# Reading the interface of a minibinder for a DUF2487 protein

The starting design is a helical minibinder of 77 residues, set against a DUF2487 domain-containing protein from Bacillales. Its structures are computer models, and every binding outcome is judged from those models rather than measured.

Target sequence: MNWNSQDMDTYFQQKDYIDTLLVPLLKLETAPEALKGSSSATEFLMHLSSFIETQFRGRMMVLPPFTYTQSTNLQEMSNVLSKDLQLMDFKHIFYLTTDRTWTDVEIEGEIIWLPSIPLESMDKQLRNTVIEDQLRQVLPLFTKKWTE

Starting binder: MDFDEFIDRLARELGVDDSFFRQLYKALKDILEDDYGDDDYELFMIFATFARASGNPELQDNPKEFFEKFMEFAREQ

Here is the predicted structure of the unmutated complex.
Amino acid sequence: MNWNSQDMDTYFQQKDYIDTLLVPLLKLETAPEALKGSSSATEFLMHLSSFIETQFRGRMMVLPPFTYTQSTNLQEMSNVLSKDLQLMDFKHIFYLTTDRTWTDVEIEGEIIWLPSIPLESMDKQLRNTVIEDQLRQVLPLFTKKWTE
Amino acid sequence: MDFDEFIDRLARELGVDDSFFRQLYKALKDILEDDYGDDDYELFMIFATFARASGNPELQDNPKEFFEKFMEFAREQ
Repeated sequence: MNWNSQDMDTYFQQKDYIDTLLVPLLKLETAPEALKGSSSATEFLMHLSSFIETQFRGRMMVLPPFTYTQSTNLQEMSNVLSKDLQLMDFKHIFYLTTDRTWTDVEIEGEIIWLPSIPLESMDKQLRNTVIEDQLRQVLPLFTKKWTE
Repeated sequence: MDFDEFIDRLARELGVDDSFFRQLYKALKDILEDDYGDDDYELFMIFATFARASGNPELQDNPKEFFEKFMEFAREQ
């Protein structure tokens, strides 16, 4: 389910079953030479998040992307974010990012890092095939955690 | 051998559409031009994704050899 008023009504009706939070972590790079790469990574992250939501909408709440910039201290941001998300009392928290620097950050929950794939360089058929492959790589990470 | 000849031969030998390899090359080159940080691990993960998407067993089983060849062309252009 997504962060909107209609899905929130569903969440409160099904709270015992909606036990997993997915947090997209979106790096906004503002340097002129990085704008194209940053926008491409944004498209990839949001498309992948949307497909993951569709697979698990009966168990997962997807947050709006948490956006930060190249100057953000990730450890400080992660400390604040973890503290506030604990208030929601979700059993499982996953962070989805294309920014590899998150792999060095200590945070409660699971970091899923994937390299950004430039979907805008592909025709529609290849784009769908690539996204489906990425789902096949990522989905076991959720199911494994759910069966531990 | 130039890149077009390489792609045409590879597509014939593997039975994979040559447009697939041209899209892969463009994707890798766009990443290199955006100063993505020349991280071979990230580029290889992207290449491996394309190898799986191709549906070709030889490409999927030997992704490193093909990756190194594609990167050789991508970095020269």

The binder meets the target mainly through its second and third helices. From helix 2, Phe20 and Gln23 rest on target Leu126, Gln23 hydrogen-bonds to target Asp123, and Ala27 lies against target Pro118. The binder's loop residue Asp39 forms a salt bridge with target Arg100. Along helix 3, Tyr41, Glu42, Met45 and Ile46 cover the target's Trp113 and Pro115 region. Further on, the binder's Thr49, Phe50 and Arg52 meet the target helix running from Leu126 to Gln137.

Each round alters the incumbent, the best design so far.

## Round 1: A27Y

Is the A27Y variant expected to be better, worse or a tie?

Prediction: Worse. Ala27, in binder helix 2, sits against target Pro118. With tyrosine there, the binder has no reliable modelled placement. A large aromatic ring may not fit where a methyl group does. Ala27 stays.

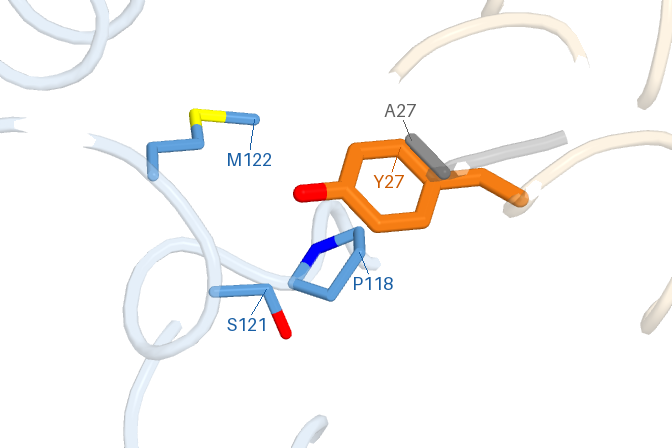
A27Y beside target Pro118, Ser121 and Met122, with the old side chain in gray, the new one in orange and target residues in blue. Each close-up shows one of several predicted models, with close polar atoms joined by dashes; some don't hold up in repeat predictions, and the text doesn't count them.

## Round 2: R52K

Does R52K improve predicted recognition of the target?

Prediction: No, recognition worsens. Arg52, in binder helix 3, lies against target Asp133 and Gln137 and forms a salt bridge with Asp133. Lysine keeps the charge, yet the modelled complex becomes uncertain. Arginine's longer reach and flat guanidinium group probably matter too, and the incumbent keeps it.

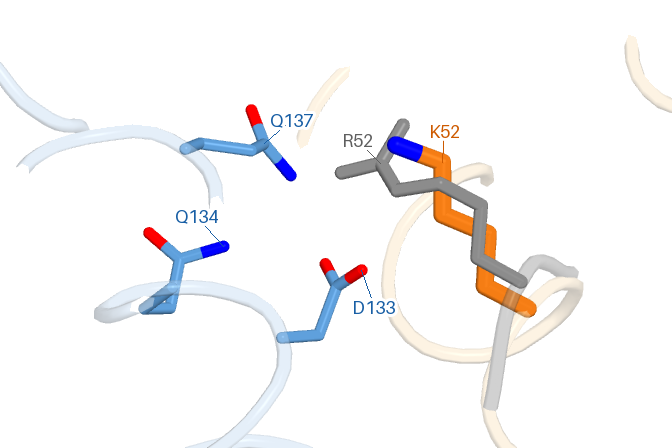
R52K with target Asp133, Gln134 and Gln137.

## Round 3: D39Q

With D39Q, would you expect a stronger or weaker binder?

Prediction: Neither; it is comparable to the incumbent. Neutral glutamine gives up the salt bridge from binder Asp39 to target Arg100 and only grazes that residue. Binder Tyr41 also loses its contact with Arg100. This end of the interface seems to contribute little, and the swap is not kept.

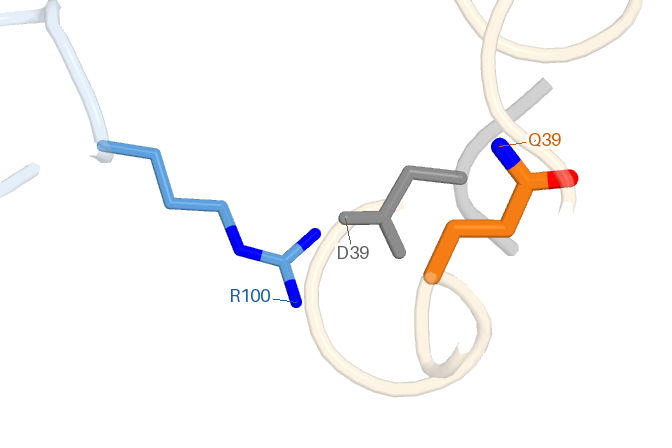
D39Q near target Arg100.

## Round 4: R52E

What is R52E expected to do to binding?

Prediction: It impairs binding. Glutamate puts a negative charge where the binder's arginine pairs with target Asp133, and no dependable arrangement emerges. Trading attraction for repulsion is a likely cause, although the lysine result shows that charge is only part of the explanation. Arg52 remains.

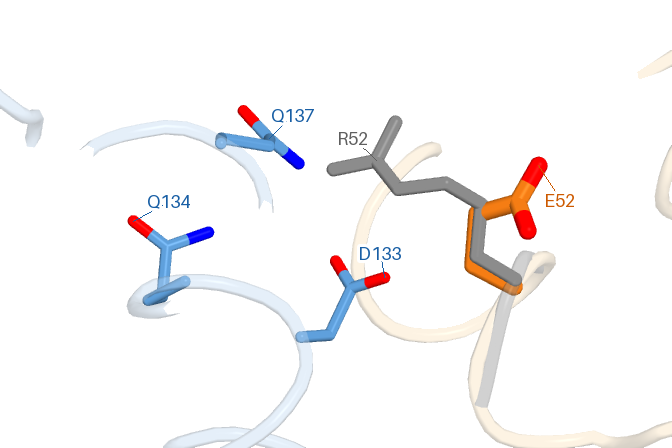
R52E alongside target Asp133, Gln134 and Gln137.

## Round 5: A53R

How should A53R rate in the model: better, worse or a tie?

Prediction: Worse. Ala53, in binder helix 3, only brushes target Leu126 and Thr129. Arginine might seem a good partner for nearby target Asp133, but it leaves the binder's position unresolved. A long, charged side chain may be hard to accommodate between these helices. The swap is dropped.

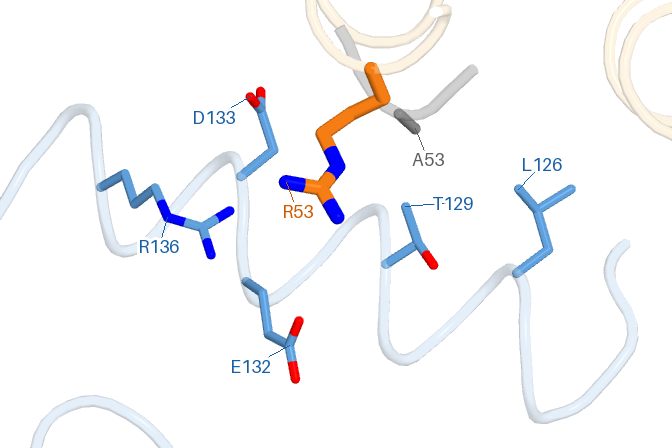
A53R among target Leu126, Thr129, Glu132, Asp133 and Arg136.

## Round 6: K26F

Is K26F expected to help the binder recognize its target?

Prediction: No; recognition is about the same. Lys26, in binder helix 2, makes only glancing contact with target Ser121, and phenylalanine finds no lasting partner. Added hydrophobic surface presumably helps only if there is something for it to cover. The incumbent stands.

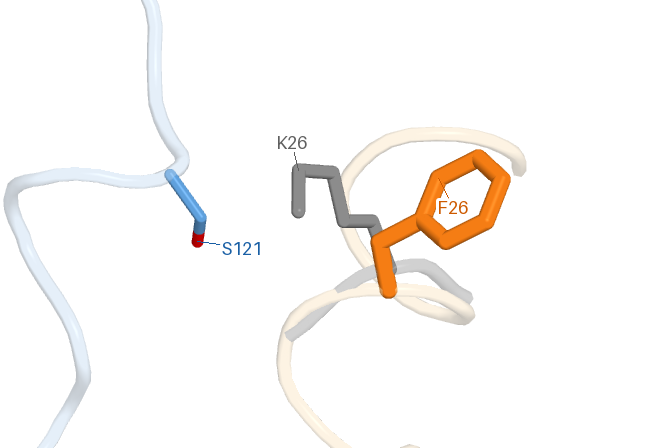
K26F near target Ser121.

## Round 7: R52A

If R52A is made, is the modelled binder stronger or weaker?

Prediction: Weaker. Alanine can neither form a salt bridge with target Asp133 nor reach toward Gln137, and the model cannot place this variant with confidence. Since removing the side chain also hurts, Arg52 appears to contribute actively. It is retained.

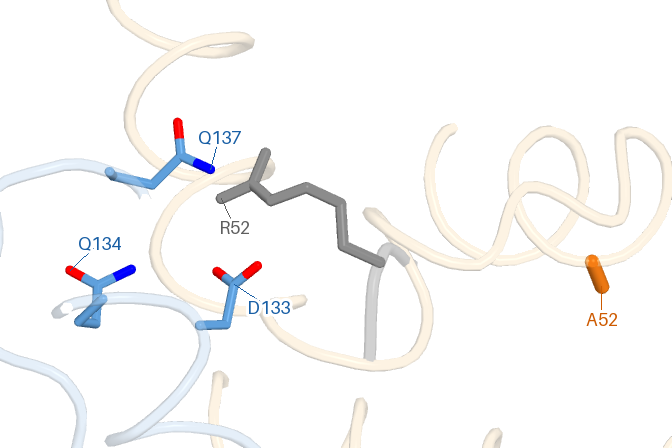
R52A, laid onto the earlier design's pose, with target Asp133, Gln134 and Gln137.

## Round 8: A27T

What effect should A27T have on computed binding?

Prediction: It impairs binding. Threonine replaces the binder's small contact on target Pro118, and the docking becomes doubtful. It is much smaller than tyrosine, so bulk alone is an unlikely explanation. Its hydroxyl may be poorly suited to the nonpolar proline ring. The incumbent is unchanged.

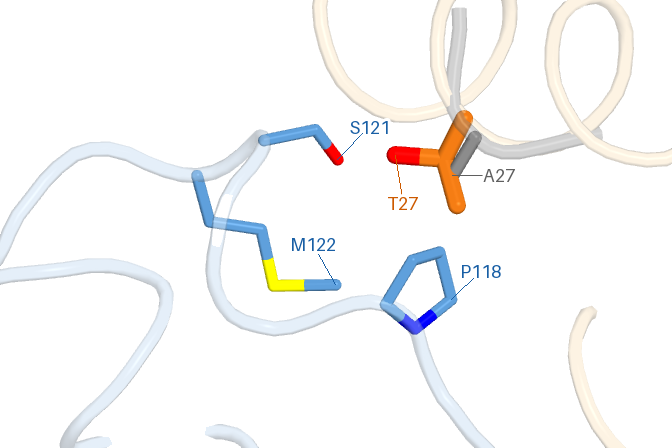
A27T beside target Pro118, Ser121 and Met122.

## Round 9: A53L

Which tag should A53L earn in the model: better, worse or tie?

Prediction: Better. Where alanine hardly reaches the target helix, leucine settles against its Thr129, Val130 and Asp133. It probably fills spare room with nonpolar surface.

There are apparent costs. Binder Phe20 leaves target Leu126, binder Arg52 no longer packs against Asp133, and binder Asp30 comes close to the like-charged target Glu120. Even so, the Leu53 design becomes the incumbent.

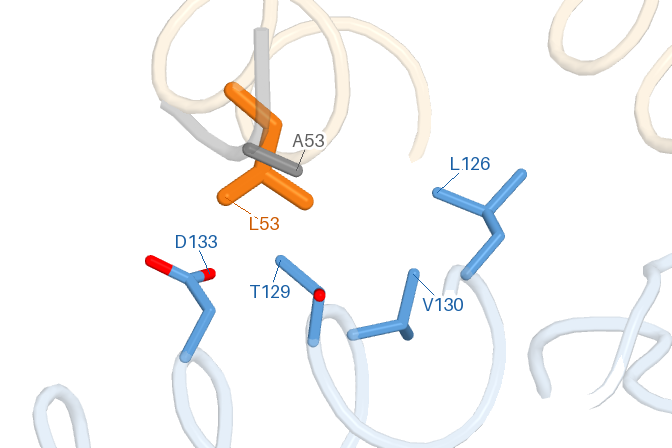
A53L with target Leu126, Thr129, Val130 and Asp133.

## Round 10: L53N

Does L53N give better modelled recognition of the target?

Prediction: No, recognition worsens. Asparagine is roughly leucine's size, but it presents a polar amide to target Thr129, Val130 and Asp133, and no trustworthy complex results. This suggests that leucine's nonpolar character matters as well as its volume. Leu53 stays.

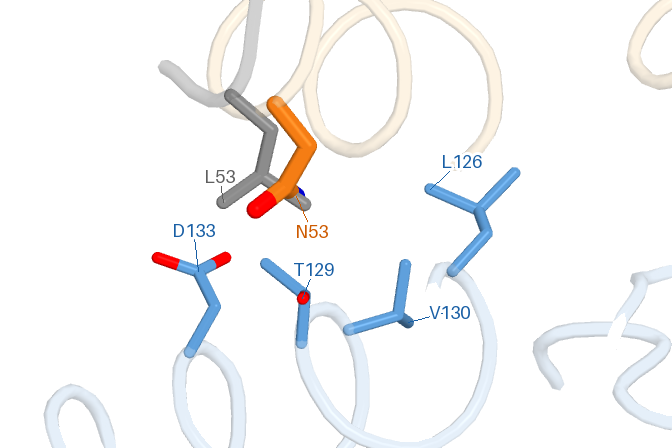
L53N with target Leu126, Thr129, Val130 and Asp133.

## Round 11: L53F

Would you expect L53F to make the binder stronger or weaker?

Prediction: Much weaker. Phenylalanine is hydrophobic too, yet leucine's fit against target Thr129, Val130 and Asp133 gives way to an uncertain placement. The broad, rigid ring is probably too much for the space. The swap is discarded.

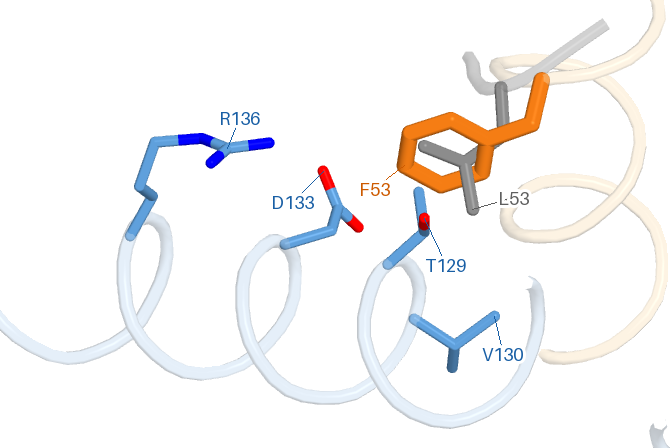
L53F among target Thr129, Val130, Asp133 and Arg136.

## Round 12: A27V and D34N

What are A27V and D34N together expected to do to binding?

Prediction: They enhance it greatly. Both sit in binder helix 2. Val27 keeps alanine's contact with target Pro118 and adds Ser121. Valine has threonine's shape without the hydroxyl, which fits a preference for small nonpolar groups here. Asp34 only skims target Lys36 and Gly37, whereas Asn34 lies against Lys36 and hydrogen-bonds to it.

Nearby, the binder's Tyr36 gains packing on target Lys36, Ser40 and Pro118. The unfavorable approach of binder Asp30 to target Glu120 disappears, though binder Phe50 loses target Met122. Neither swap is tested alone, so the credit cannot be divided. Both enter the incumbent.

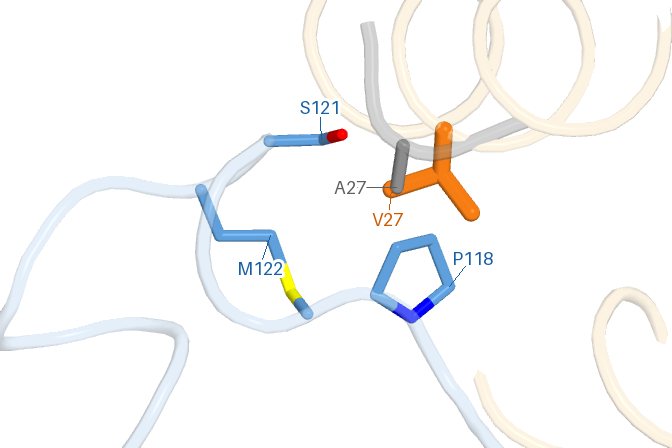
A27V beside target Pro118, Ser121 and Met122.

## Round 13: L53D

Is L53D predicted to be better, worse or a tie?

Prediction: Far worse. Aspartate replaces the leucine nestled against target Thr129, Val130 and Asp133, and the model settles on no convincing complex. A negative charge beside Asp133, along with lost nonpolar packing, plausibly explains the large drop. Leu53 is kept.

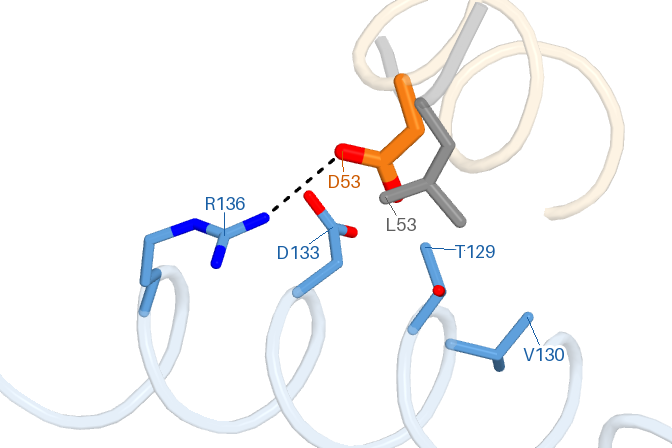
L53D among target Thr129, Val130, Asp133 and Arg136.

## Round 14: F50L

Should F50L improve recognition in the model?

Prediction: No, recognition worsens sharply. Phe50, in binder helix 3, rests on target Leu126. Leucine loses that contact and only brushes target Met122 and Val130. Binder Gln23 also loses its hydrogen bond to the backbone of target Asp123. The smaller side chain seems to underfill this hydrophobic site, so Phe50 stays.

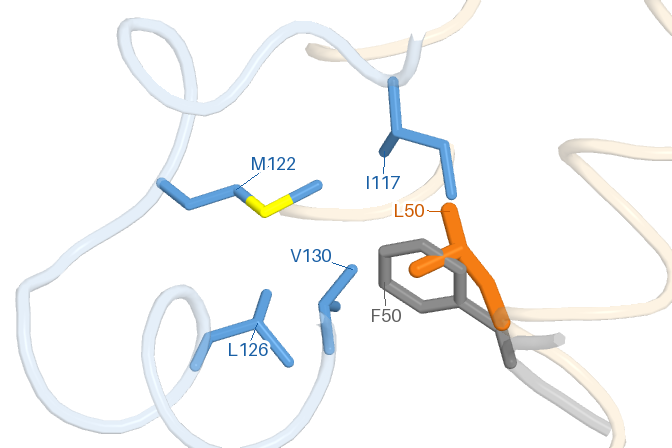
F50L with target Ile117, Met122, Leu126 and Val130.

## Round 15: L53V

Does L53V lead to a stronger or weaker predicted binder?

Prediction: Stronger. Valine touches the same target residues as leucine: Thr129, Val130 and Asp133. The gains appear at its binder neighbors, as Phe50 adds packing on target Met122 and Val130, and Arg52 recovers its packing on Asp133. The shorter side chain may let helix 3 seat more snugly. Val53 joins the incumbent.

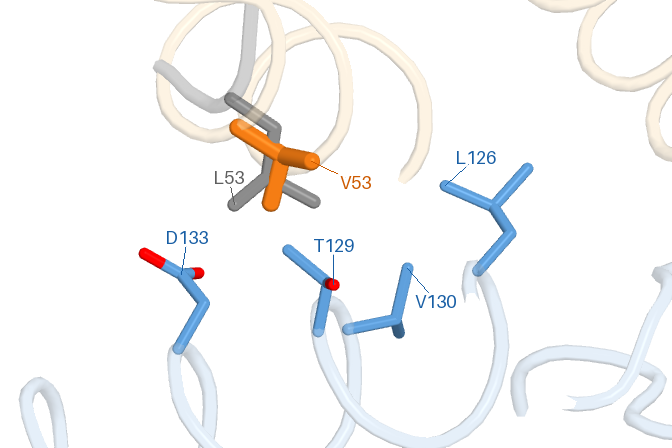
L53V with target Leu126, Thr129, Val130 and Asp133.

## Round 16: Y36P

How is Y36P expected to affect binding?

Prediction: It impairs binding. From the binder loop after helix 2, Tyr36 covers target Lys36, Gly37, Ser40 and Pro118 and hydrogen-bonds to Glu120. Proline keeps no stable contact with any of them.

Binder Asn34 gains contact with target Gly37 but loses its hydrogen bond to Lys36. Binder Glu42 and Arg52 lose packing on target Pro115 and Asp133, respectively. Both the missing ring and a constrained backbone could contribute. Tyr36 remains.

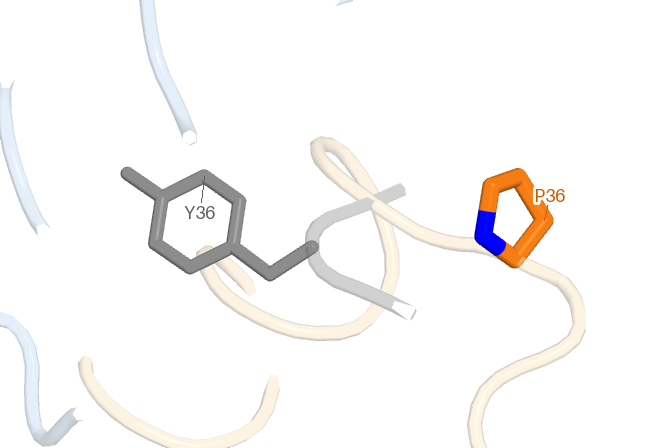
Y36P, with the old binder laid onto the new pose and no target residue close enough to be drawn.

## Round 17: F50L

With Val53 now in place, should F50L come out better, worse or tied?

Prediction: Far worse. The incumbent's Phe50 spans target Met122, Leu126 and Val130, while leucine merely grazes Met122 and Val130. Binder Gln23 again loses its backbone hydrogen bond to target Asp123, and binder Glu42 and Arg52 lose packing on target Pro115 and Asp133. The ring appears to support contacts well beyond its own, and it is retained.

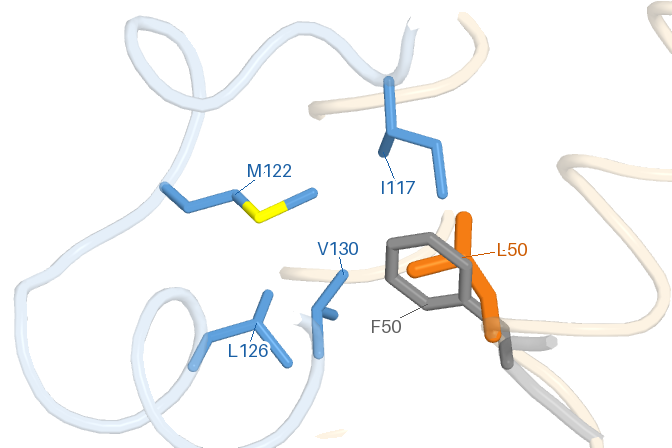
F50L among target Ile117, Met122, Leu126 and Val130.

## Round 18: D30A and F50L

Do D30A and F50L together improve predicted recognition?

Prediction: No, recognition is much poorer. Asp30, in binder helix 2, hydrogen-bonds to target Ser121, which alanine scarcely reaches. Leu50 again sits loosely by target Met122 and Val130. Binder Gln23 loses its bond to the target Asp123 backbone, and binder Arg52 its packing on Asp133.

F50L alone produces a large drop, so it could account for this one, and the separate effect of D30A is unclear. Neither swap is kept.

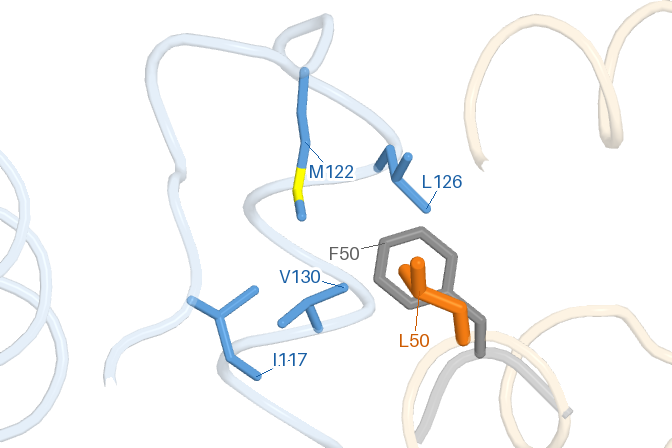
F50L beside target Ile117, Met122, Leu126 and Val130.

## The final design

The best design overall comes from round 15 and carries A27V, D34N and A53V. It is predicted to bind far better than the starting design, with a confidently modelled interface.

Final binder: MDFDEFIDRLARELGVDDSFFRQLYKVLKDILENDYGDDDYELFMIFATFARVSGNPELQDNPKEFFEKFMEFAREQ

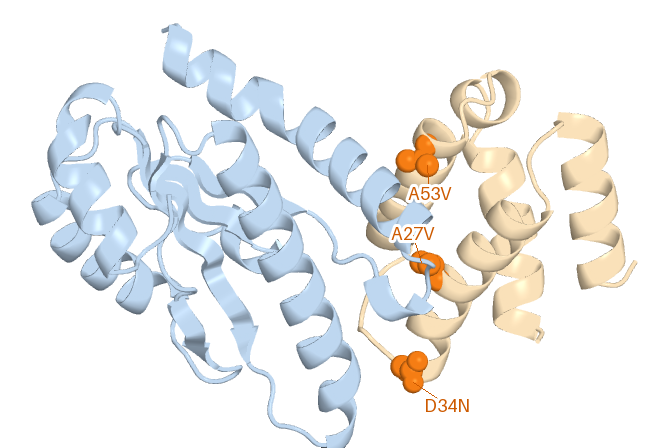
The whole final complex, with the target in pale blue, the binder in pale orange and side chains that differ from the start as orange spheres.

## What this target wants from a binder

Against the target's Leu126 to Gln137 helix, the predictions favor three distinct side chains. Binder position 50 does better with phenylalanine than leucine, covering target Met122, Leu126 and Val130. Position 52 prefers arginine, paired with target Asp133, over lysine, glutamate or alanine. Position 53 favors a compact aliphatic group, with valine ahead of leucine and leucine ahead of alanine. The aromatic, polar and charged residues tried there all fare worse.

Around target Pro118 and Lys36, the models favor a small nonpolar residue at binder position 27, avoiding tyrosine and threonine. Valine there and asparagine at 34 are supported as a pair. Binder position 36 does better with tyrosine, which reaches both target regions, than with proline.

The swaps at binder positions 26 and 39 make little predicted difference. Gln23, Met45, Ile46 and Thr49 of the binder keep their place at the interface but are untested. Overall, the predictions favor nonpolar side chains sized closely to their sites, with arginine held against target Asp133.